Side-chain changes in a minibinder against an Aeropyrum CBS domain protein

The starting design was a 77-residue helical minibinder that lay against its target, a CBS domain-containing protein from Aeropyrum, mainly through its first and fourth helices.

Target sequence: MYSAYKSIDAAVKPLTAAPQTPVREVVKMMYTQGKSAAVVVDQDNRPIGIFTERDVVRVVATGGDLDAPVEEYMTRNPVAVRDNESLTKALALMIEHRVRHLPVVDQEGKLVGIITASSITEVLKRYKEEVGELE

Starting design: SKKKIVKKVLKALLKALEKLEDGDDDFDDDILIELAKDIAFNSNGDSKKIVKRLANMPKPDAIELALEIIFEFIENQ

Computed backbone of the complex, before any changes:
Amino acid sequence: MYSAYKSIDAAVKPLTAAPQTPVREVVKMMYTQGKSAAVVVDQDNRPIGIFTERDVVRVVATGGDLDAPVEEYMTRNPVAVRDNESLTKALALMIEHRVRHLPVVDQEGKLVGIITASSITEVLKRYKEEVGELE
Amino acid sequence: SKKKIVKKVLKALLKALEKLEDGDDDFDDDILIELAKDIAFNSNGDSKKIVKRLANMPKPDAIELALEIIFEFIENQ
């Protein structure tokens, strides 16, 4: 029993940052690119962390150092899904771990995309339009 | 009709995604499991087995199975 939808089908382009990038610069990139999260990657483009709008709020609220490297404030070892795993697996992980952003990796563990509730919604809205037109 | 049921299922799933996107701490995981049970009851003779599995497995596993049932239902319409 399985769905035909794969995680890659709902993946969108991720914003990435190096771990030493200052928080201030990551926030600026999030703002200018309209991204709610940055995936922090190592030199091999493997996810080592994620830094979200919620984390920005936490840094500001706790008086954190905006000039410190993002790795000081990121969520380490984020929950991720492989590109060939089902979209249902991806959504189940997001629900279980209460995350709104899910990095998608290839078979080598390299970042190839990010899934959000919004990106899954867009996949399903296209299907809804097709069904609605048949009525 | 069959299309009306598919729209109802899709609408429920989209509403659950909206709550997840909003970061709503009171997101009700049971809604997805109940929706999957309803789909299973409207299917062939294996439905009782699936419903029993959903009731007796750990919640994270039940959610994944429920989502597979929901997505498979949507895709096969």
């Amino acid at each position: 029993m399985y769905s035909a939808y794969k995680s890659i089908d709902a993946a969108v382009k991720p914003l990435t940052a190096a771990p030493q990038t200052p928080v201030r610069e990551v926030v600026k990139m999030m703002y200018t690119q309209g991204k709610s999260a940055a995936v922090v990657v190592d030199q091999d483009n493997r996810p080592i962390g994620i830094f979200t709008e919620r984390d920005v709020v936490r840094v500001v609220a706790t008086g954190g150092d905006l000039d410190a490297p993002v790795e000081e404030y990121m969520t380490r070892n984020p929950v991720a899904v492989r590109d060939n795993e089902s979209l249902t697996k991806a959504l189940a992980l997001m629900i279980e771990h209460r995350v709104r952003h899910l990095p998608v990796v290839d078979q080598e563990g390299k970042l190839v995309g990010i899934i959000t509730a919004s990106s899954i919604t867009e996949v399903l809205k296209r299907y809804k339009e097709e069904v609605g037109e048949l009525e | 009709s069959k299309k009306k049921i598919v729209k109802k299922v899709l609408k429920a799933l989209l509403k659950a995604l909206e709550k997840l996107e909003d970061g709503d701490d009171d997101f009700d995981d049971d809604i997805l499991i109940e929706l999957a049970k309803d789909i299973a009851f409207n299917s062939n003779g294996d439905s009782k087995k699936i419903v029993k599995r959903l009731a007796n497995m750990p919640k994270p596993d039940a959610i994944e199975l429920a989502l597979e049932i929901i997505f498979e239902f949507i895709e096969n319409q």

On the binder's first helix, Leu10, Leu13, Leu14, Leu17 and Leu20 faced a helical surface of the target that included Leu91, Met94, Ile120, Leu124 and Tyr127. On its fourth helix, Leu67 and Phe71 rested against target Thr88 and Leu91, while Glu68, Glu72 and Glu75 reached the target's N-terminal loop. All structures and effects described here are predictions from a structural model, unverified by experiment.

Changing binder Val6 to Lys improved predicted binding. The valine, early in the first helix, had touched target Val131. Lysine kept that contact and added a salt bridge to target Glu130, probably because its long hydrocarbon stem could lie on one neighbor while its charged tip reached the other. The change was carried forward.

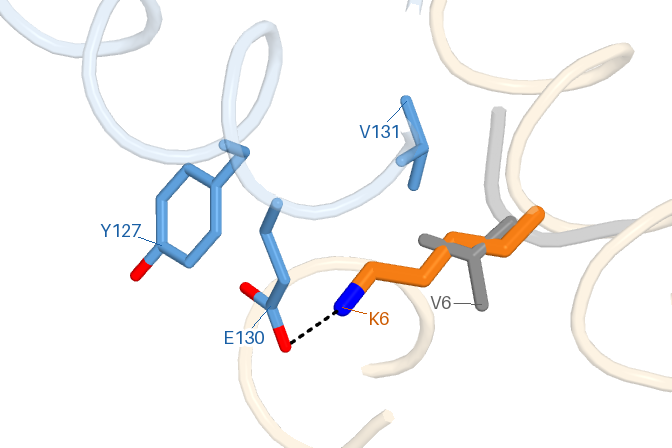
Binder Val6 to Lys beside target Tyr127, Glu130 and Val131, with the old side chain in gray, the new one in orange and target residues in blue. Only one of the repeated predictions is pictured each time, with dashes for its possible hydrogen bonds; a bond that most other predictions lack is treated as absent in the text.

In the model, Leu14 to Glu sharply lowered affinity for the target. The leucine had only grazed target Thr121, Leu124 and Lys128. Glutamate formed a salt bridge with Lys128, but the one between binder Lys6 and target Glu130 disappeared. A carboxylate beside a nonpolar surface may have cost more in lost hydration than the new pairing repaid.

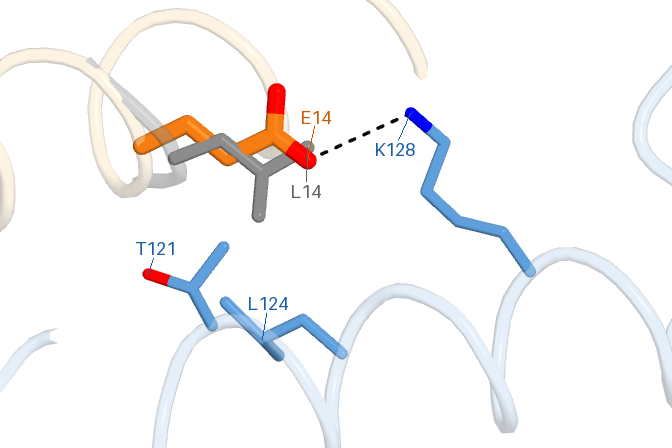
Leu14 to Glu, with target Thr121, Leu124 and Lys128.

Following Leu67 to Ile, computed affinity decreased relative to the best design so far. Both side chains sat against target Thr88, Leu91 and Ala92, but neighboring binder residues Ile63 and Glu64 lost contacts, and the Lys6 salt bridge broke. Isoleucine branches closer to the backbone and may have shifted how the fourth helix lay.

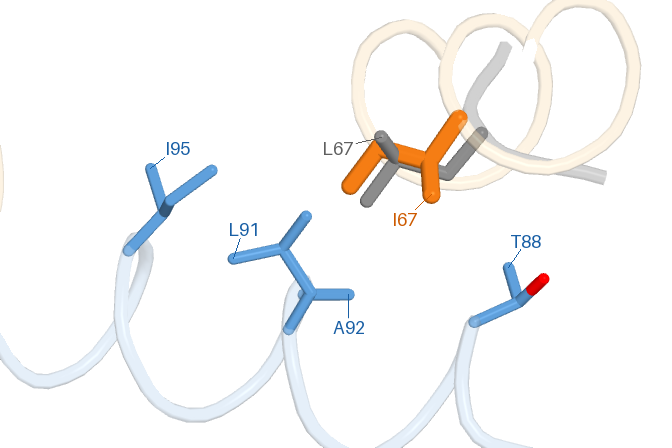
Leu67 to Ile, with target Thr88, Leu91, Ala92 and Ile95.

The variant combining Leu14 to Glu, Leu67 to Ile and Glu68 to Asp was predicted to be strongly detrimental. The model could not place it reliably on the target. Binder Glu68 had hydrogen-bonded to target Ser86, Thr88 and the backbone of Ser3, which a shorter aspartate might struggle to reach. Its share was unclear, since the other changes had each been unfavorable alone.

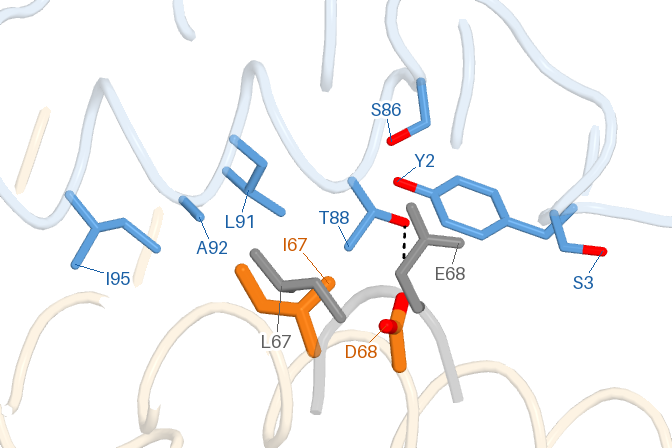
Leu67 to Ile and Glu68 to Asp, with target Ser3, Ser86, Thr88 and Leu91.

Leu17 to Val presumably made the binder far inferior to the best design so far. Valine still touched target Leu91, Ala117 and Ile120, but binder residues 63, 64 and 67 each lost a contact. The shorter side chain probably filled this hydrophobic site less well, with effects that spread to the fourth helix.

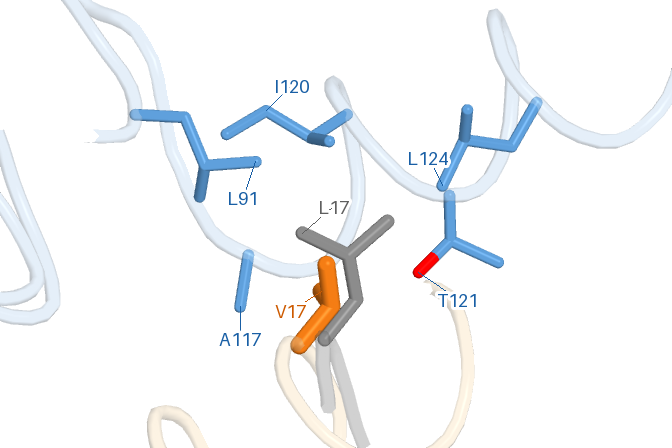
Leu17 to Val, with target Leu91, Ala117 and Ile120.

Carrying Lys11 to Glu, Glu72 to Gln and Ile74 to Pro, the binder was expected to bind much worse, and it had no dependable docked position. Lys11 had lacked a steady partner, while Glu72 had touched target Met1 and Ile74 target Tyr127. Proline, which cannot donate a helical backbone hydrogen bond, was a plausible but unisolated cause.

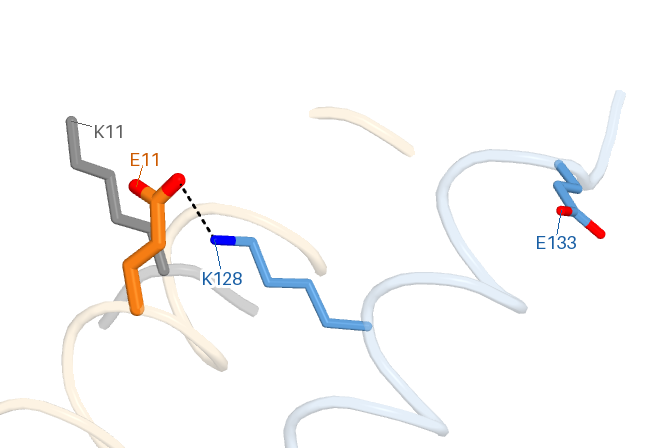
Lys11 to Glu, with target Lys128 and Glu133.

Glu68 to Tyr greatly weakened predicted binding. Tyrosine retained the contact with target Tyr2 but lost the hydrogen bonds to Ser3, Ser86 and Thr88. This cluster of backbone and hydroxyl groups apparently suited a carboxylate, which can accept several hydrogen bonds, better than a bulky ring.

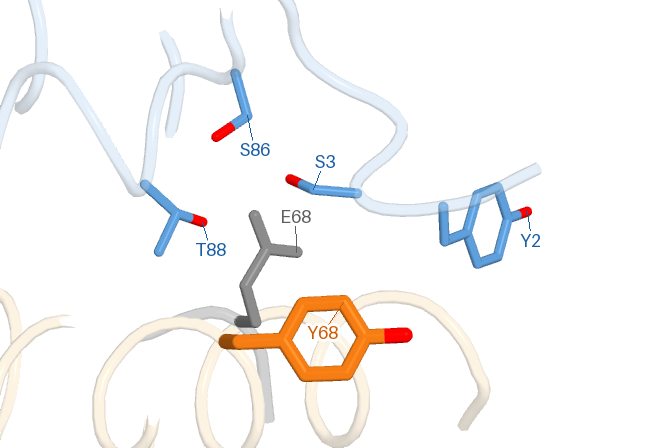
Glu68 to Tyr, with target Tyr2, Ser3, Ser86 and Thr88.

According to the model, Leu67 to Thr, Glu68 to Ser and Ile74 to Phe together cut affinity steeply. No trustworthy complex emerged. The variant shortened both a hydrophobic contact residue and its hydrogen-bonding neighbor, and enlarged the residue facing target Tyr127, so the blame could not be divided.

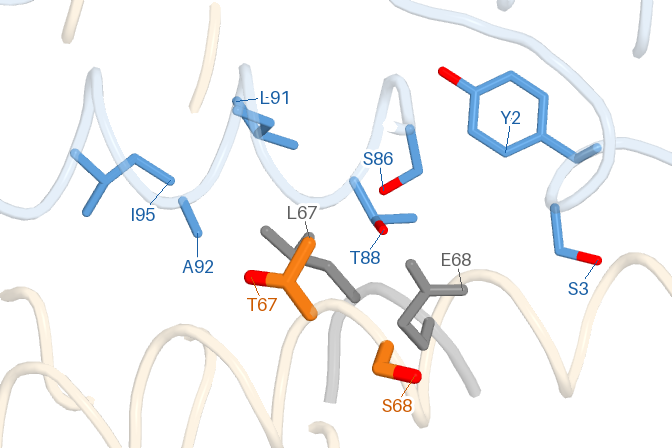
Leu67 to Thr and Glu68 to Ser, with target Ser86, Thr88, Leu91 and Ala92.

Predicted affinity fell far below that of the best design so far after Leu17 to Tyr. The binder's placement became uncertain. A large ring with a polar tip probably did not fit among target Leu91, Ala117 and Ile120. Taken with the valine result, this suggested a site closely matched to leucine.

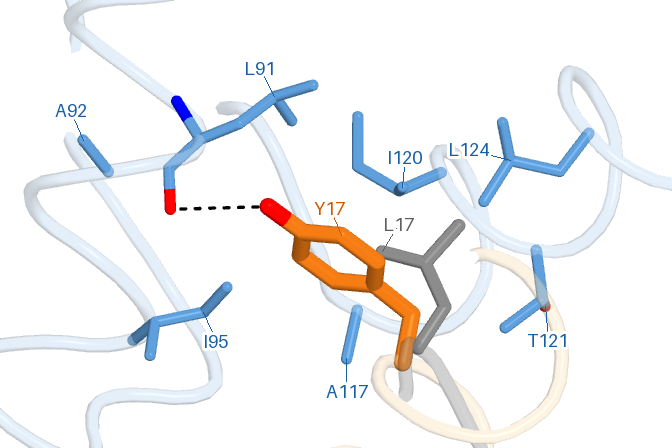
Leu17 to Tyr, with target Leu91, Ala117 and Ile120.

The combination of Leu20 to Phe, Asp29 to Trp and Glu72 to Thr was computed to be beneficial. At the end of the first helix, phenylalanine kept target Met94, gave up Ala117 and reached Ile95, Val99 and Arg100. On the second helix, aspartate had by now only brushed target Ile95 and Arg98, whereas tryptophan settled against Ile95. Threonine preserved the contact with target Met1. All three changes were carried forward, although this variant could not show which had helped.

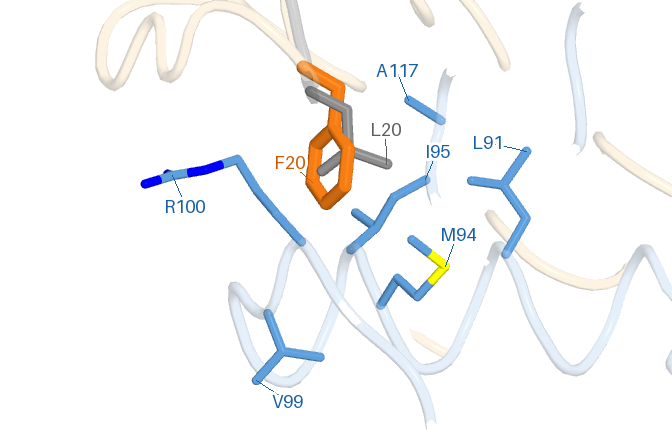
Leu20 to Phe, with target Met94, Ile95, Val99, Arg100 and Ala117.

Leu14 to Pro, Phe20 to Leu and Ile63 to Thr presumably left the binder much inferior to the best design so far. Proline lost steady contact with the target, leucine returned to target Met94 and Ala117, and threonine scarcely reached target Ile95. Binder Lys7 and Leu10 also lost contacts, as might happen if proline distorted the first helix.

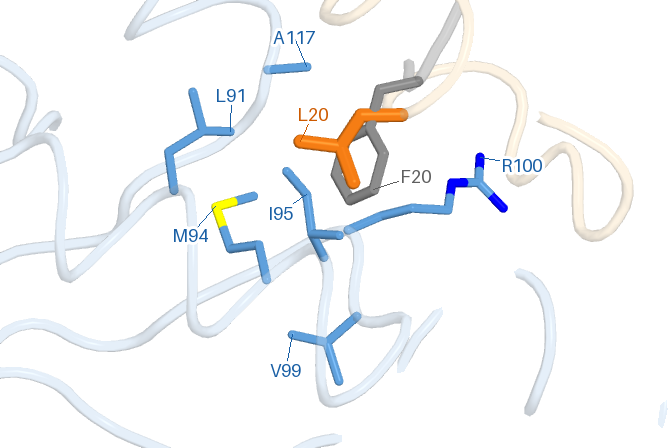
Phe20 to Leu, with target Met94, Ile95, Val99, Arg100 and Ala117.

With Phe20 to Leu alone, the binder was predicted to bind better than the best design so far. Leucine exchanged target Ile95, Val99 and Arg100 for Ala117 while keeping Met94, so touching more residues had not meant a better fit. The earlier gain therefore appeared to come from Trp29, Thr72 or both, and the preceding loss from Pro14, Thr63 or both. Leu20 was carried forward.

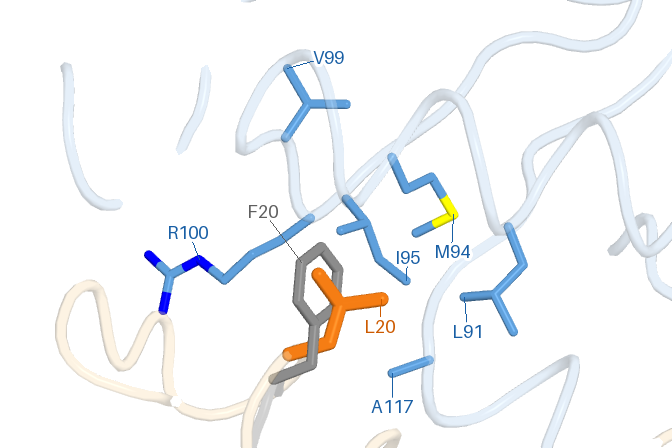
Phe20 to Leu as a single change, with target Met94, Ile95 and Ala117.

Lys11 to Pro, Glu21 to Asp and Pro60 to Leu together weakened modelled binding severely. Aspartate kept the backbone hydrogen bond to target Arg100 but lost the bond to Ser118, and leucine touched target Glu96 as proline had. Position 11 lost its faint contacts, and binder Lys6 and Lys7 came away from target Val131. A proline within the helix was again a possible cause.

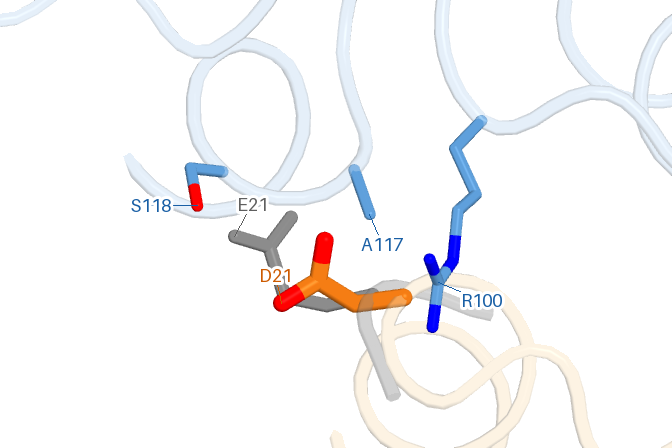
Glu21 to Asp, with target Arg100, Ala117 and Ser118.

In the model, Leu13 to Met did not appreciably alter affinity. Leucine had rested on target Leu124, while methionine lightly touched both Leu91 and Leu124. One flexible nonpolar side chain seemed able to stand in for another here, and the leucine stayed.

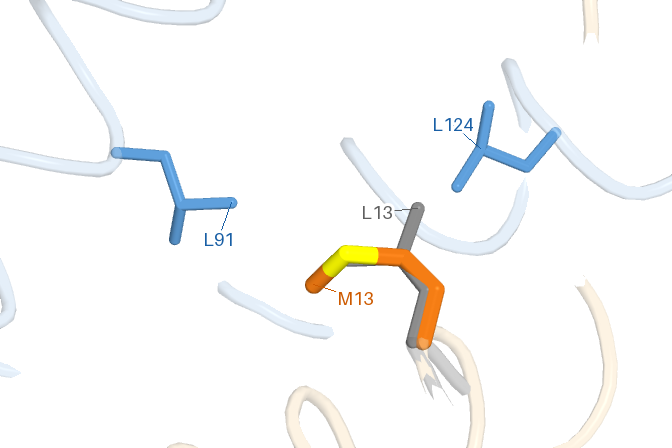
Leu13 to Met, with target Leu91 and Leu124.

Following Lys6 to Ala, Trp29 to Glu and Leu67 to Ile, computed affinity decreased greatly. Alanine reached neither target Glu130 nor Val131. Glutamate traded the packing on target Ile95 for a salt bridge with Arg98, and isoleucine kept the partners of Leu67. The new ion pair evidently did not offset the other effects.

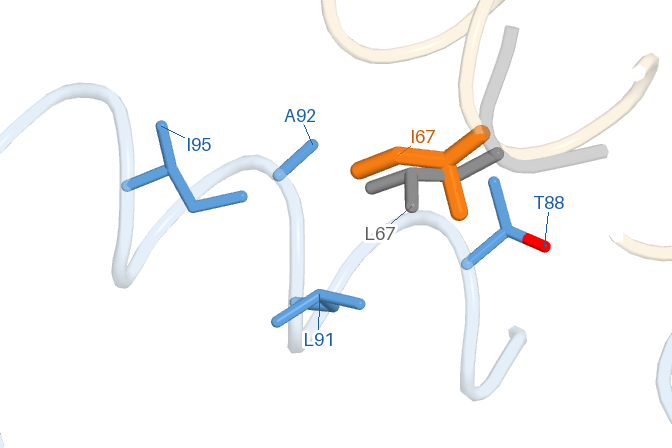
Leu67 to Ile, with target Thr88, Leu91 and Ala92.

Lys11 to Tyr was predicted to be inconsequential. Lysine had skimmed target Leu134 and Glu135, and tyrosine merely skimmed Lys128 and Val131 instead. Neither engaged the target firmly from this peripheral position, and the change was not kept.

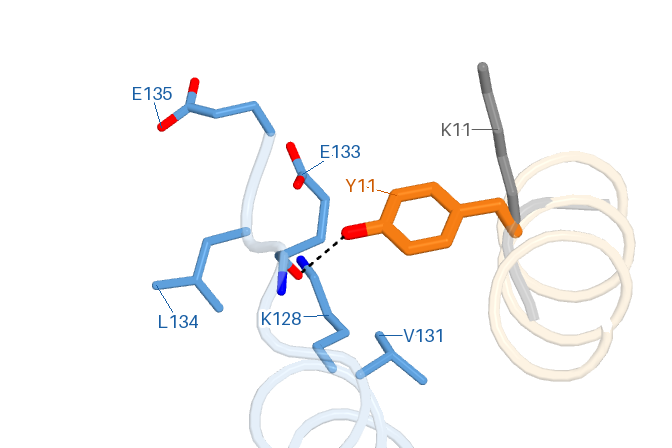
Lys11 to Tyr, with target Lys128, Val131, Leu134 and Glu135.

Leu20 to Ile, Gly23 to Gln and Glu75 to Phe presumably made the binder far weaker than the best design so far. Isoleucine added contacts with target Leu91 and Ile95, and glutamine, in a binder loop, hydrogen-bonded to target Arg54, Arg100 and the Arg98 backbone. Phenylalanine, however, lost the hydrogen bonds from Glu75 to target Ser3 and the Ala4 backbone, lying against Tyr5, Leu124 and Tyr127 instead. The Lys6 salt bridge also vanished. These losses may have outweighed the gains, but no single change could be held responsible.

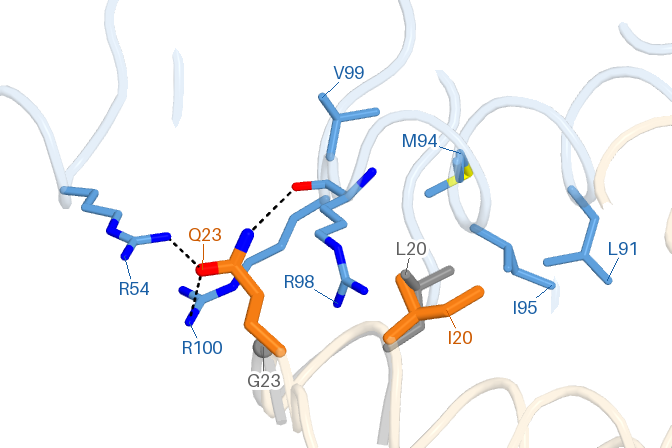
Leu20 to Ile and Gly23 to Gln, with target Arg54, Met94, Ile95, Arg98 and Arg100.

Carrying Leu14 to Ser, the binder was expected to bind much like the best design so far. Serine replaced packing on target Leu124 and Lys128 with a hydrogen bond to Lys128. Hydrophobic bulk thus seemed dispensable here, suggesting that the earlier penalty for glutamate came from its charge or shape. The leucine was retained.

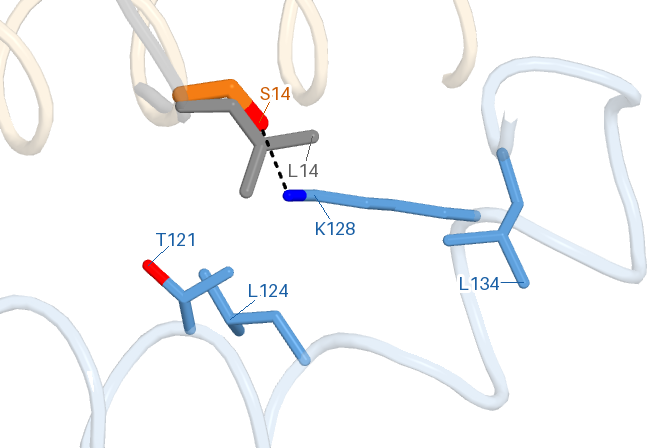
Leu14 to Ser, with target Thr121, Leu124 and Lys128.

Leu14 to Glu, Leu17 to Val and Ser43 to Val together greatly weakened predicted binding. Glutamate again paired with target Lys128, Val17 lost target Leu91 while gaining Leu124, and loop position 43 still had no steady partner. Binder Lys7 and Glu64 gained salt bridges as Lys6 lost its own. The result agreed with the separate penalties at positions 14 and 17.

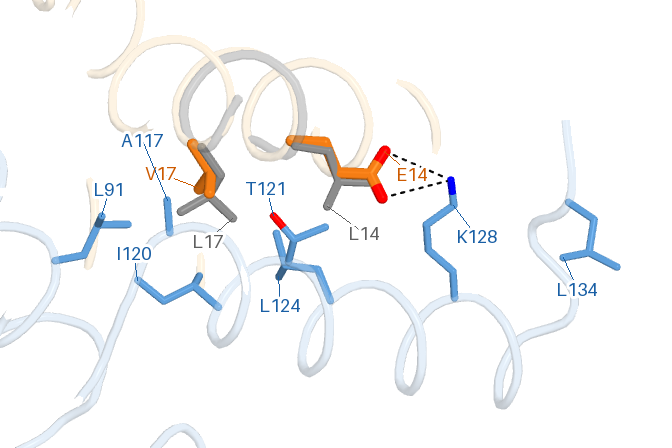
Leu17 to Val and Leu14 to Glu, with target Leu91, Ala117, Ile120, Leu124 and Lys128.

The best design overall carried Val6 to Lys, Asp29 to Trp and Glu72 to Thr, with leucine restored at position 20. It was predicted to bind far better than the start, through a confidently modelled interface.

Final design: SKKKIKKKVLKALLKALEKLEDGDDDFDWDILIELAKDIAFNSNGDSKKIVKRLANMPKPDAIELALEIIFTFIENQ

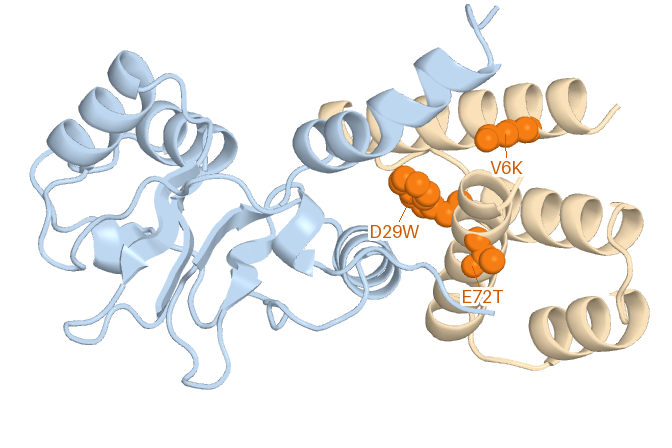
The final complex, with the target in pale blue, the binder in pale orange and side chains that differ from the start as orange spheres.

The predictions favored a binder that covered the target's hydrophobic patch with well-fitted leucines: Leu17 against Leu91, Ala117 and Ile120, Leu67 against Thr88, Leu91 and Ala92, and Leu20 against Met94. Binder Leu10 and Phe71 extended this surface but were never varied. At the edges, the model favored Lys6 beside target Glu130 and Glu68 among target Ser3, Ser86 and Thr88. Binder Trp29, on target Ile95, and Thr72 were supported only as a pair, and Glu75 only indirectly. Binder positions 11, 13 and 14 tolerated tyrosine, methionine and serine, respectively.

The changes to avoid, on these predictions, were valine or tyrosine at binder position 17, isoleucine at 67, phenylalanine at 20, tyrosine at 68 and glutamate at 14, and probably proline within either contacting helix. New salt bridges and hydrogen bonds were no guarantee of better predicted binding when existing contacts were disturbed.